# Mutating a nanobody against a periplasmic mercury ion-binding protein

The target is a bacterial periplasmic mercury ion-binding protein.

Target sequence: MNKLLTAIAAACVFSAPAWAAEQTVTLAVPGMTCGVCPITVHKALTAVPGVEKVSVNEMKKDAVVTFDNAKTNVKTLIKATADAGYPSTVVQ

Starting nanobody: QVQLVESGGGLVQAGGSLRLSCAASGSTFSILEMGWYRQAPGKQREVVATSITGGRTKYADSVKGRFTISRDNDKNTVDLQMNNLKPEDTADYYCRAFVRFPSGYIDEYWGQGTQVTVSS

Backbone model:
Amino acid sequence: MNKLLTAIAAACVFSAPAWAAEQTVTLAVPGMTCGVCPITVHKALTAVPGVEKVSVNEMKKDAVVTFDNAKTNVKTLIKATADAGYPSTVVQ
Amino acid sequence: QVQLVESGGGLVQAGGSLRLSCAASGSTFSILEMGWYRQAPGKQREVVATSITGGRTKYADSVKGRFTISRDNDKNTVDLQMNNLKPEDTADYYCRAFVRFPSGYIDEYWGQGTQVTVSS
């Protein structure tokens, strides 16, 4: 039963998973303390393949990132900001 | 929302000049950076020149001395003066802006592009 349901579900129920699983995460970026810091963070995140939209808030010191979770993940996004000099953490 | 509109592309002979212009319009905003990028057929999009408001301009090595970026902050425009054009400058040219809103959010916007073709 389980193996048969998996095959049928892949054809019928899982047609939605064939679409890119768009996911949004908020990263805290407390080190954004300079005038050009938000641009640097924005560019670092946008450069990651699979990132679809980035919005940085300089007052809240965070970045809202929409991405294709088939192409990238939150760990990769955190690494990208850290490599640019701006360590970040997930905000739930 | 912000809209970027490029103009000034076209066909030009090698050694010639073109001036590209990009105007930003829309809701209340301030611009942190404007710049020009290009993409030749089959190539990745690359930076050509950028201008940070109140700050530095930067140029790709391949265009230094030939291209000049300039801003008009009152009109929210950025221009690219392209002199001594070469066939390898043939590409679609895109305007990019980083925009600050009163909410504190900073977002990126792109224009639709303008074609530059340099014939030998």

The site spans a helical face (V36, P38, I39, H42, K43, T46), a strand (K53 to N57) and the following loop (E58, M59). The binder's CDR1 reaches I39 and K43, its CDR2 touches V36, and its CDR3 meets helix, strand and loop. Numbering is sequential along each chain, not by an antibody scheme.

All structures and outcomes here are computed, and none is confirmed by experiment. Mutations are always in the binder, and each mutant is built on and compared with the reference, the best design up to that point.

## 1. S103D/G104H

In CDR3, S103 makes a backbone hydrogen bond to target N57, and G104 pairs its backbone with that of target E58. Judged against the reference, the mutant's predicted hold on the target is firmer, and both mutations are carried forward.

Both bonds persist, and H104 now rests against target M59. The histidine plausibly supplies contact surface that glycine lacks, although D103 may also contribute.

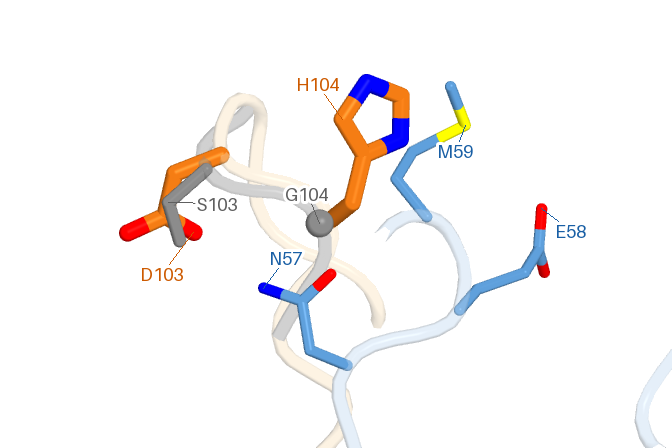
G104H and S103D beside target N57, E58 and M59, with old side chains gray, new ones orange and target residues blue. Here and below, any dashes link polar atoms that lie close in one sampled model; the description keeps to bonds found in a majority of the models.

## 2. F98V/E108N

F98, in CDR3, lies against target I39, H42 and K43, while E108 leans on H42. Given these mutations, predicted binding drops sharply.

The mutant cannot be placed reliably on the target. Valine may be too short to cover the helical face as the phenyl ring does, but the lost charge at 108 is a second possible cause.

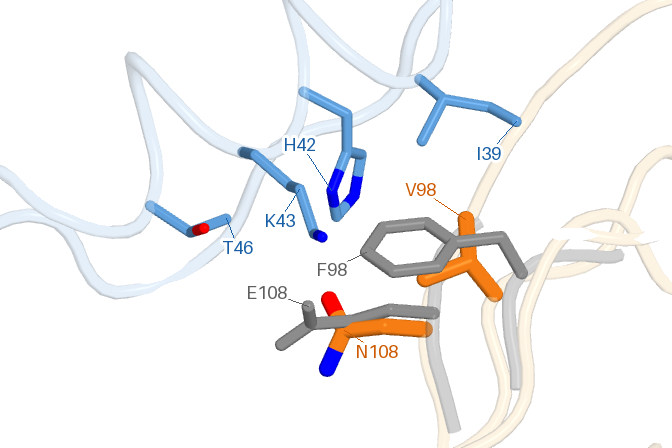
E108N and F98V with target I39, H42, K43 and T46.

## 3. F98L/Y105H/D107Y

F98 covers the helix, Y105 rests on target N57, and D107 hydrogen-bonds to target S55. Applied to the reference, the combination strongly disfavors modelled binding.

No dependable pose emerges. Leucine keeps hydrophobicity without a flat ring, and tyrosine puts bulk where a small carboxylate met the strand. Either could matter, as could H105.

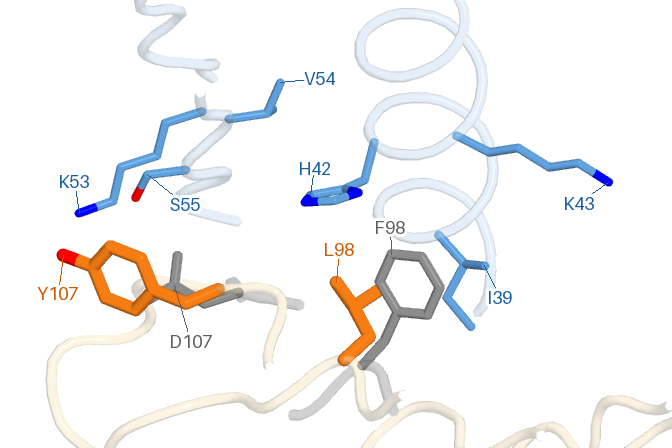
F98L and D107Y with target I39, H42, K43 and K53 to S55.

## 4. L32I/D107N/E108N

L32 of CDR1 touches target I39, and the acidic D107 and E108 meet S55 and H42, respectively. The predicted consequence is weakened binding.

Each replacement keeps its predecessor's contact, so the contacts leave the decline unexplained. Removing negative charge near target K43 and K53 is one possibility.

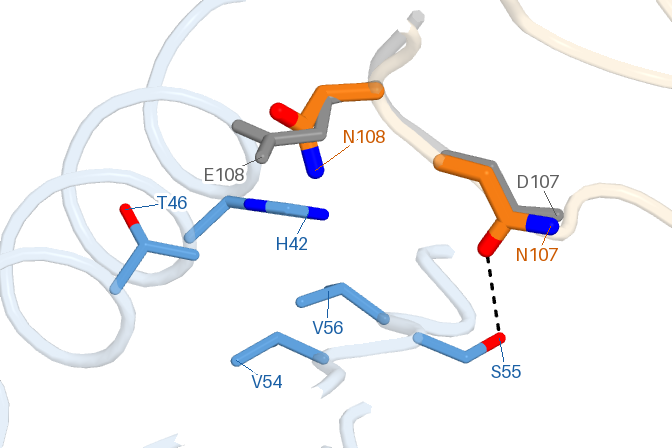
D107N and E108N with target H42, T46 and V54 to V56.

## 5. F98Y/I106L

F98 sits on the helix, and I106 fits against target P38 and E58 while pairing its backbone with V56. The mutant's computed hold is far looser than the reference's.

Although both mutations are conservative, the binding geometry becomes uncertain. The added hydroxyl may be hard to accommodate, or leucine may suit the backbone pairing less well than β-branched isoleucine.

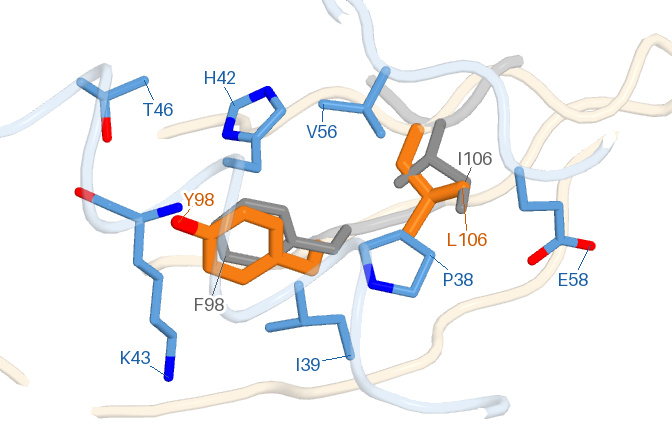
I106L and F98Y with target P38, I39, H42, K43, V56 and E58.

## 6. R96F/D107G

R96 of CDR3 only grazes target K43 and T46, whereas D107 bonds to S55. With these mutations, expected binding drops.

Neither new residue holds a stable contact, and binder E108 loses its packing on H42. Glycine has no side chain to offer S55 and may loosen the loop, though F96 could share responsibility.

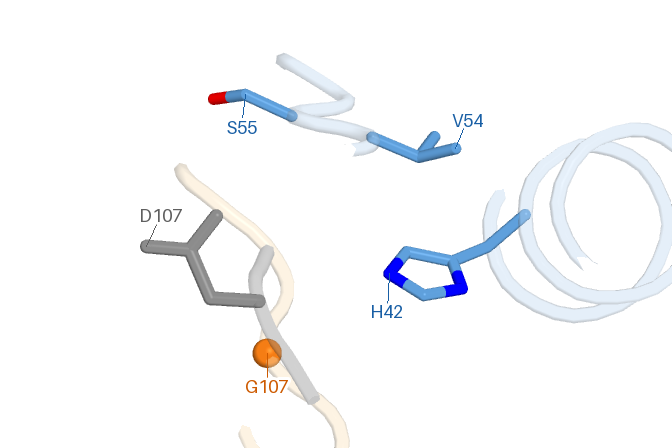
D107G with target H42, V54 and S55.

## 7. L32F/I106W

L32 contacts target I39, and I106 lies between P38 and E58. Introducing both aromatic residues heavily disfavors predicted binding.

The model finds no convincing arrangement of the complex. Larger rings may crowd the helix, and tryptophan could push CDR3 away from its backbone partner, target V56.

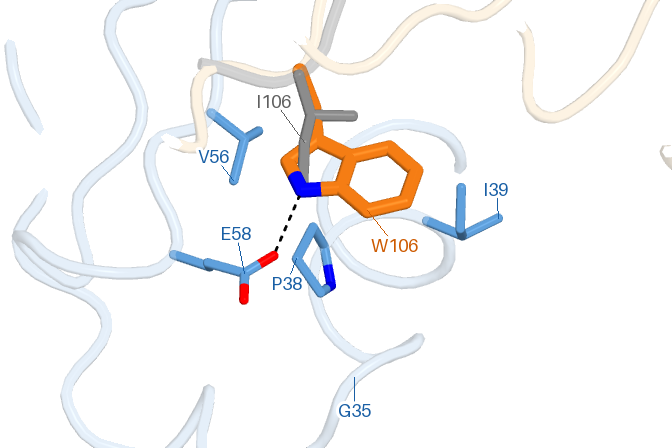
I106W with target G35, P38, I39, V56 and E58.

## 8. D103T/D107H

D103 makes a backbone bond to target N57, and D107 bonds to S55. The modelled consequence is weakened binding.

H107 keeps the bond and also packs against S55, but T103 merely brushes N57. The lost backbone bond or the removal of both negative charges may outweigh the added packing.

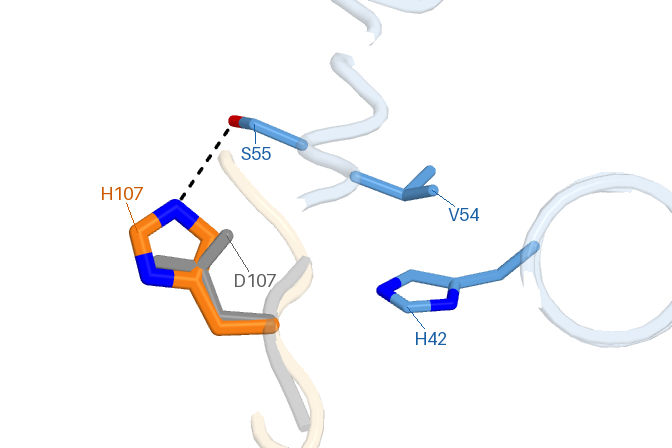
D107H with target H42, V54 and S55.

## 9. F98H/D107G

F98 engages target I39, H42 and K43, and D107 engages S55. Judged against the reference, the predicted hold is much looser.

The pose is no longer well defined. D107G accompanies a milder decline in mutant 6, which suggests that a polar ring at 98 adds to the cost, although the backgrounds also differ at 96.

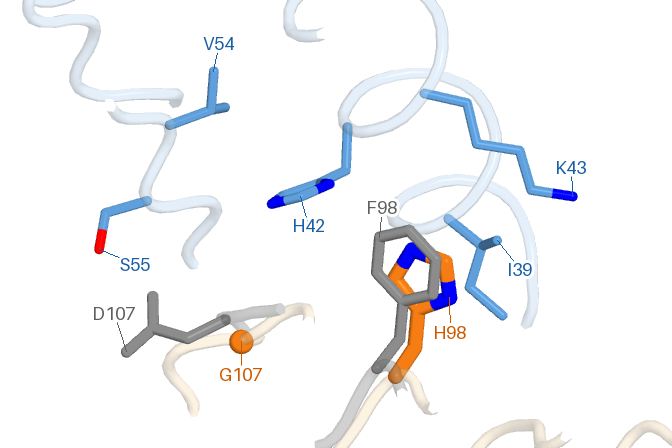
F98H and D107G with target I39, H42, K43, V54 and S55.

## 10. R96K/F98W/E108P

All these positions face the target helix: R96 skims K43 and T46, F98 covers I39, H42 and K43, and E108 touches H42. Computed binding drops steeply.

No trustworthy complex results. Tryptophan may overfill the space at 98, and proline restricts the backbone and removes its amide hydrogen. The share of K96 is unknown.

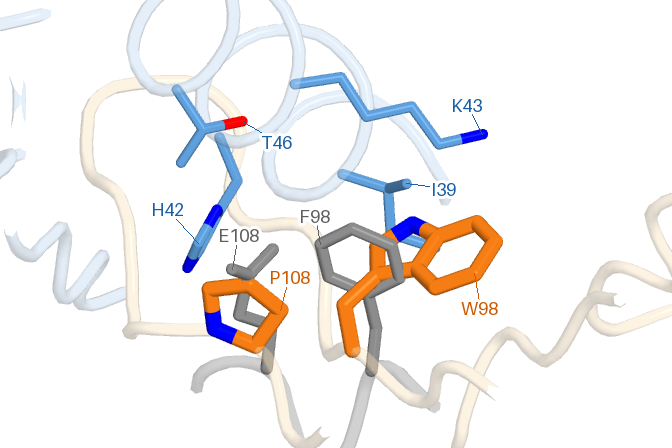
F98W and E108P, laid onto the earlier design's pose, with target I39, H42, K43 and T46.

## 11. I52A/E108S

I52 of CDR2 rests on target V36, and E108 on H42. Applied to the reference, the pair favors predicted binding, and this mutant becomes the new reference.

A52 has no lasting contact, while S108 forms a backbone hydrogen bond to H42. A small side chain may let the main chain approach the histidine. The V36 contact appears dispensable, although neither mutation is tested alone.

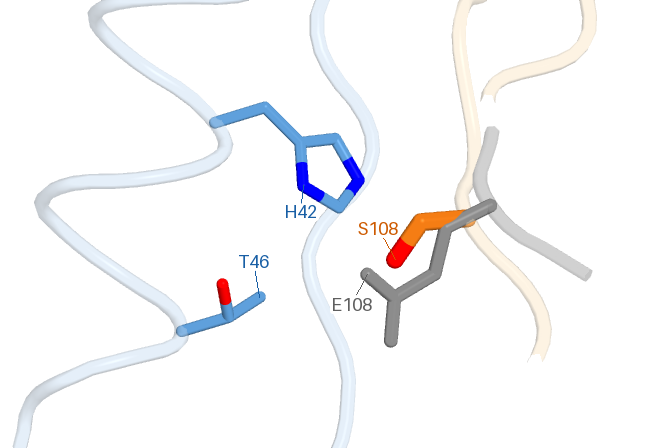
E108S with target H42 and T46.

## 12. F98W/Y105F/I106W

F98 and I106 retain their original contacts, and in the current reference Y105 both packs on target N57 and hydrogen-bonds to K60. The predicted consequence is greatly weakened binding.

The binder finds no reliable placement. Phenylalanine lacks the hydroxyl for K60, but crowding seems likelier to matter, since each tryptophan has already appeared in a similarly poor mutant.

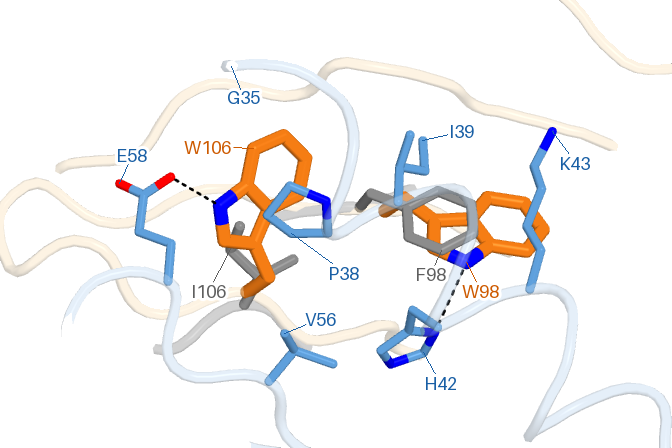
I106W and F98W with target P38, I39, H42, K43, V56 and E58.

## 13. F98H/Y105L

F98 lies on the helical face, and Y105 contacts target N57 and K60. The mutant's modelled hold is looser than the reference's.

H98 preserves the helix packing and hydrogen-bonds to H42, while L105 keeps only N57. Binder D107 switches its bond from S55 to H42, and D103 loses its bond to N57. A ring close to phenylalanine in size can evidently fit, but the new bonds at the helix seem to come at the strand's expense.

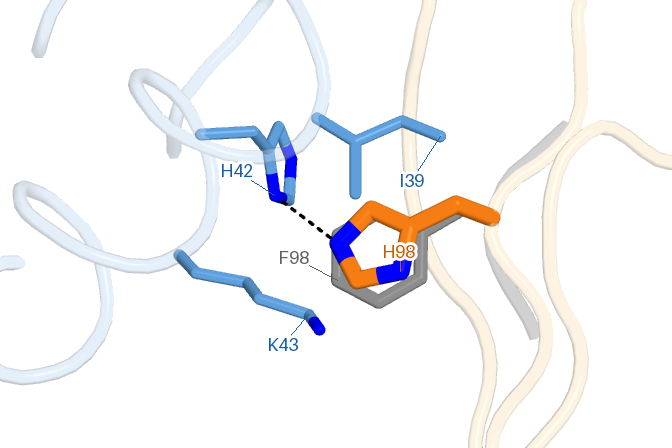
F98H with target I39, H42 and K43.

## 14. L32N/Y105G/D107L

L32 touches target I39, Y105 meets N57 and K60, and D107 both bonds to and packs against S55. Given these mutations, predicted binding drops substantially.

The docking becomes uncertain. Asparagine is a polar partner for hydrophobic I39, leucine's side chain cannot hydrogen-bond to S55, and glycine may make CDR3 too flexible. These effects cannot be separated.

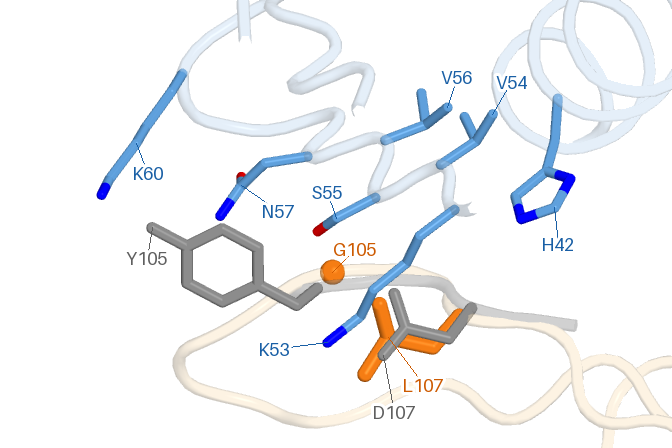
D107L and Y105G with target H42, K53 to N57 and K60.

## 15. R100S/S108T

R100 of CDR3 lies along target E58 and forms a salt bridge with it, while S108 bonds through its backbone to H42. Together, the mutations strongly disfavor expected binding.

No credible pose remains. Serine has neither the reach nor the charge for the salt bridge, a likely cause, although threonine's extra methyl group could also hinder the approach to H42.

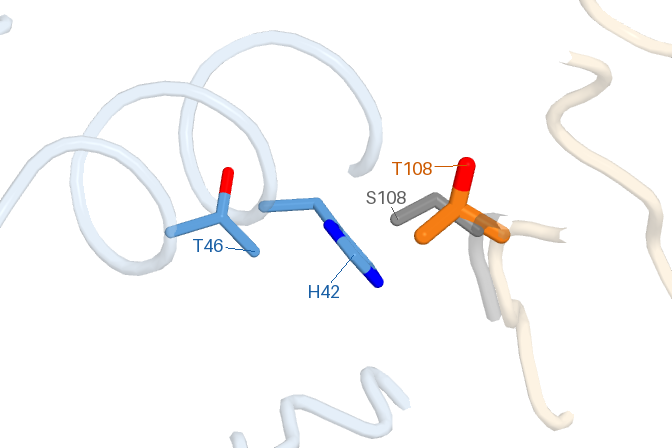
S108T with target H42 and T46.

## 16. H104N/D107Q/S108Y

H104 pairs its backbone with target E58 and packs against E58 and M59; D107 contacts S55, and S108 bonds to H42. The computed consequence is severely weakened binding.

The model cannot settle on a complex. Loss of the ring at 104, a longer neutral residue at 107 and bulk at 108 are all plausible contributors.

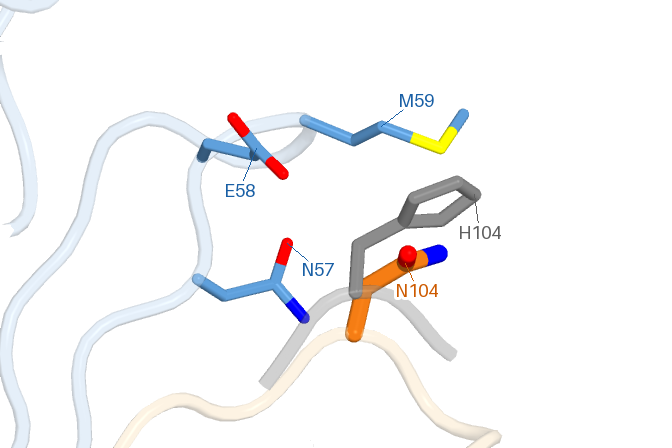
H104N with target N57, E58 and M59.

## 17. T28S/T53S/Y105T

T28 in CDR1 and T53 in CDR2 have no persistent target contact, while Y105 meets target N57 and K60. Judged against the reference, the predicted hold is firmer, and these mutations are retained.

Both serines remain without stable contacts. T105 only skims S55, V56 and N57, but binder H104 gains a further hydrogen bond to E58. A compact, β-branched residue may help the loop settle along the strand, although indirect effects of the serines cannot be excluded.

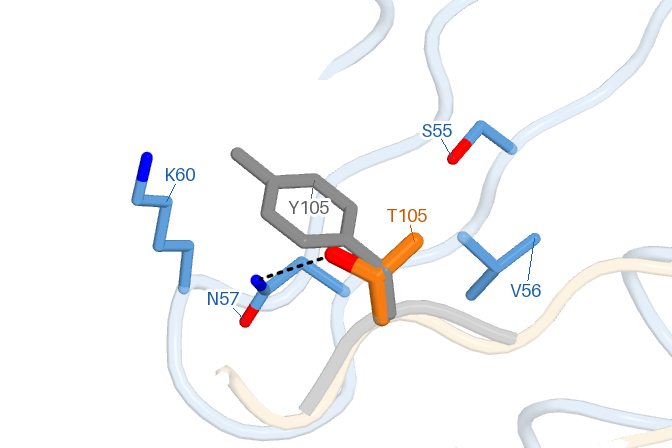
Y105T with target S55, V56, N57 and K60.

## The final design and what the target wants

Mutant 17 is the best design overall, carrying T28S/I52A/T53S/S103D/G104H/Y105T/E108S. Its predicted binding is far better than that of the starting nanobody, and its modelled interface is moderately confident.

Final sequence: QVQLVESGGGLVQAGGSLRLSCAASGSSFSILEMGWYRQAPGKQREVVATSASGGRTKYADSVKGRFTISRDNDKNTVDLQMNNLKPEDTADYYCRAFVRFPDHTIDSYWGQGTQVTVSS

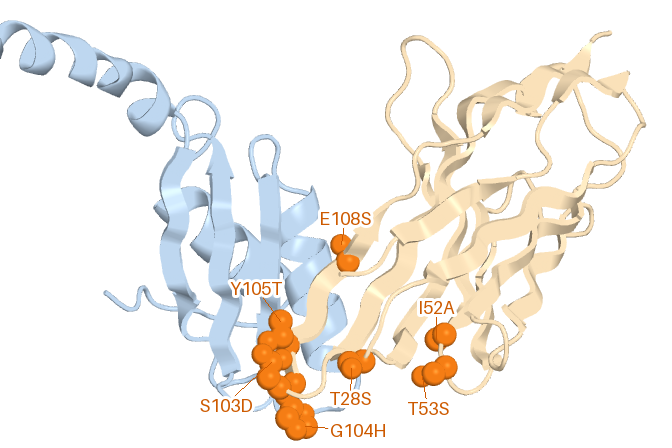
The final complex, with the target pale blue, the binder pale orange and side chains that differ from the start as orange spheres.

Because mutations always come in groups, preferences at single positions are inferences. On the target helix, the predictions favor phenylalanine at binder position 98, covering I39, H42 and K43. Around it, L32 offers a hydrophobic partner to I39, E33 forms a salt bridge with K43, R96 ends up hydrogen-bonded to T46, and a small serine at 108 bonds through its backbone to H42.

Along the target strand and loop, they favor a CDR3 held by backbone bonds from D103 to N57, H104 to E58 and I106 to V56. Side chains reinforce this arrangement: isoleucine at 106 against P38, aspartate at 107 for S55, positively charged R100 for E58, and histidine at 104 against E58 and M59. Binder positions 52 and 105 can be as small as alanine and threonine.

The predictions argue against replacing L32, F98, R100, I106 or D107, since every mutant that does so fares worse, even with similar side chains. They also discourage bulky rings at 106 and 108, proline at 108, and new contacts gained at the cost of the hydrogen bonds along the target strand.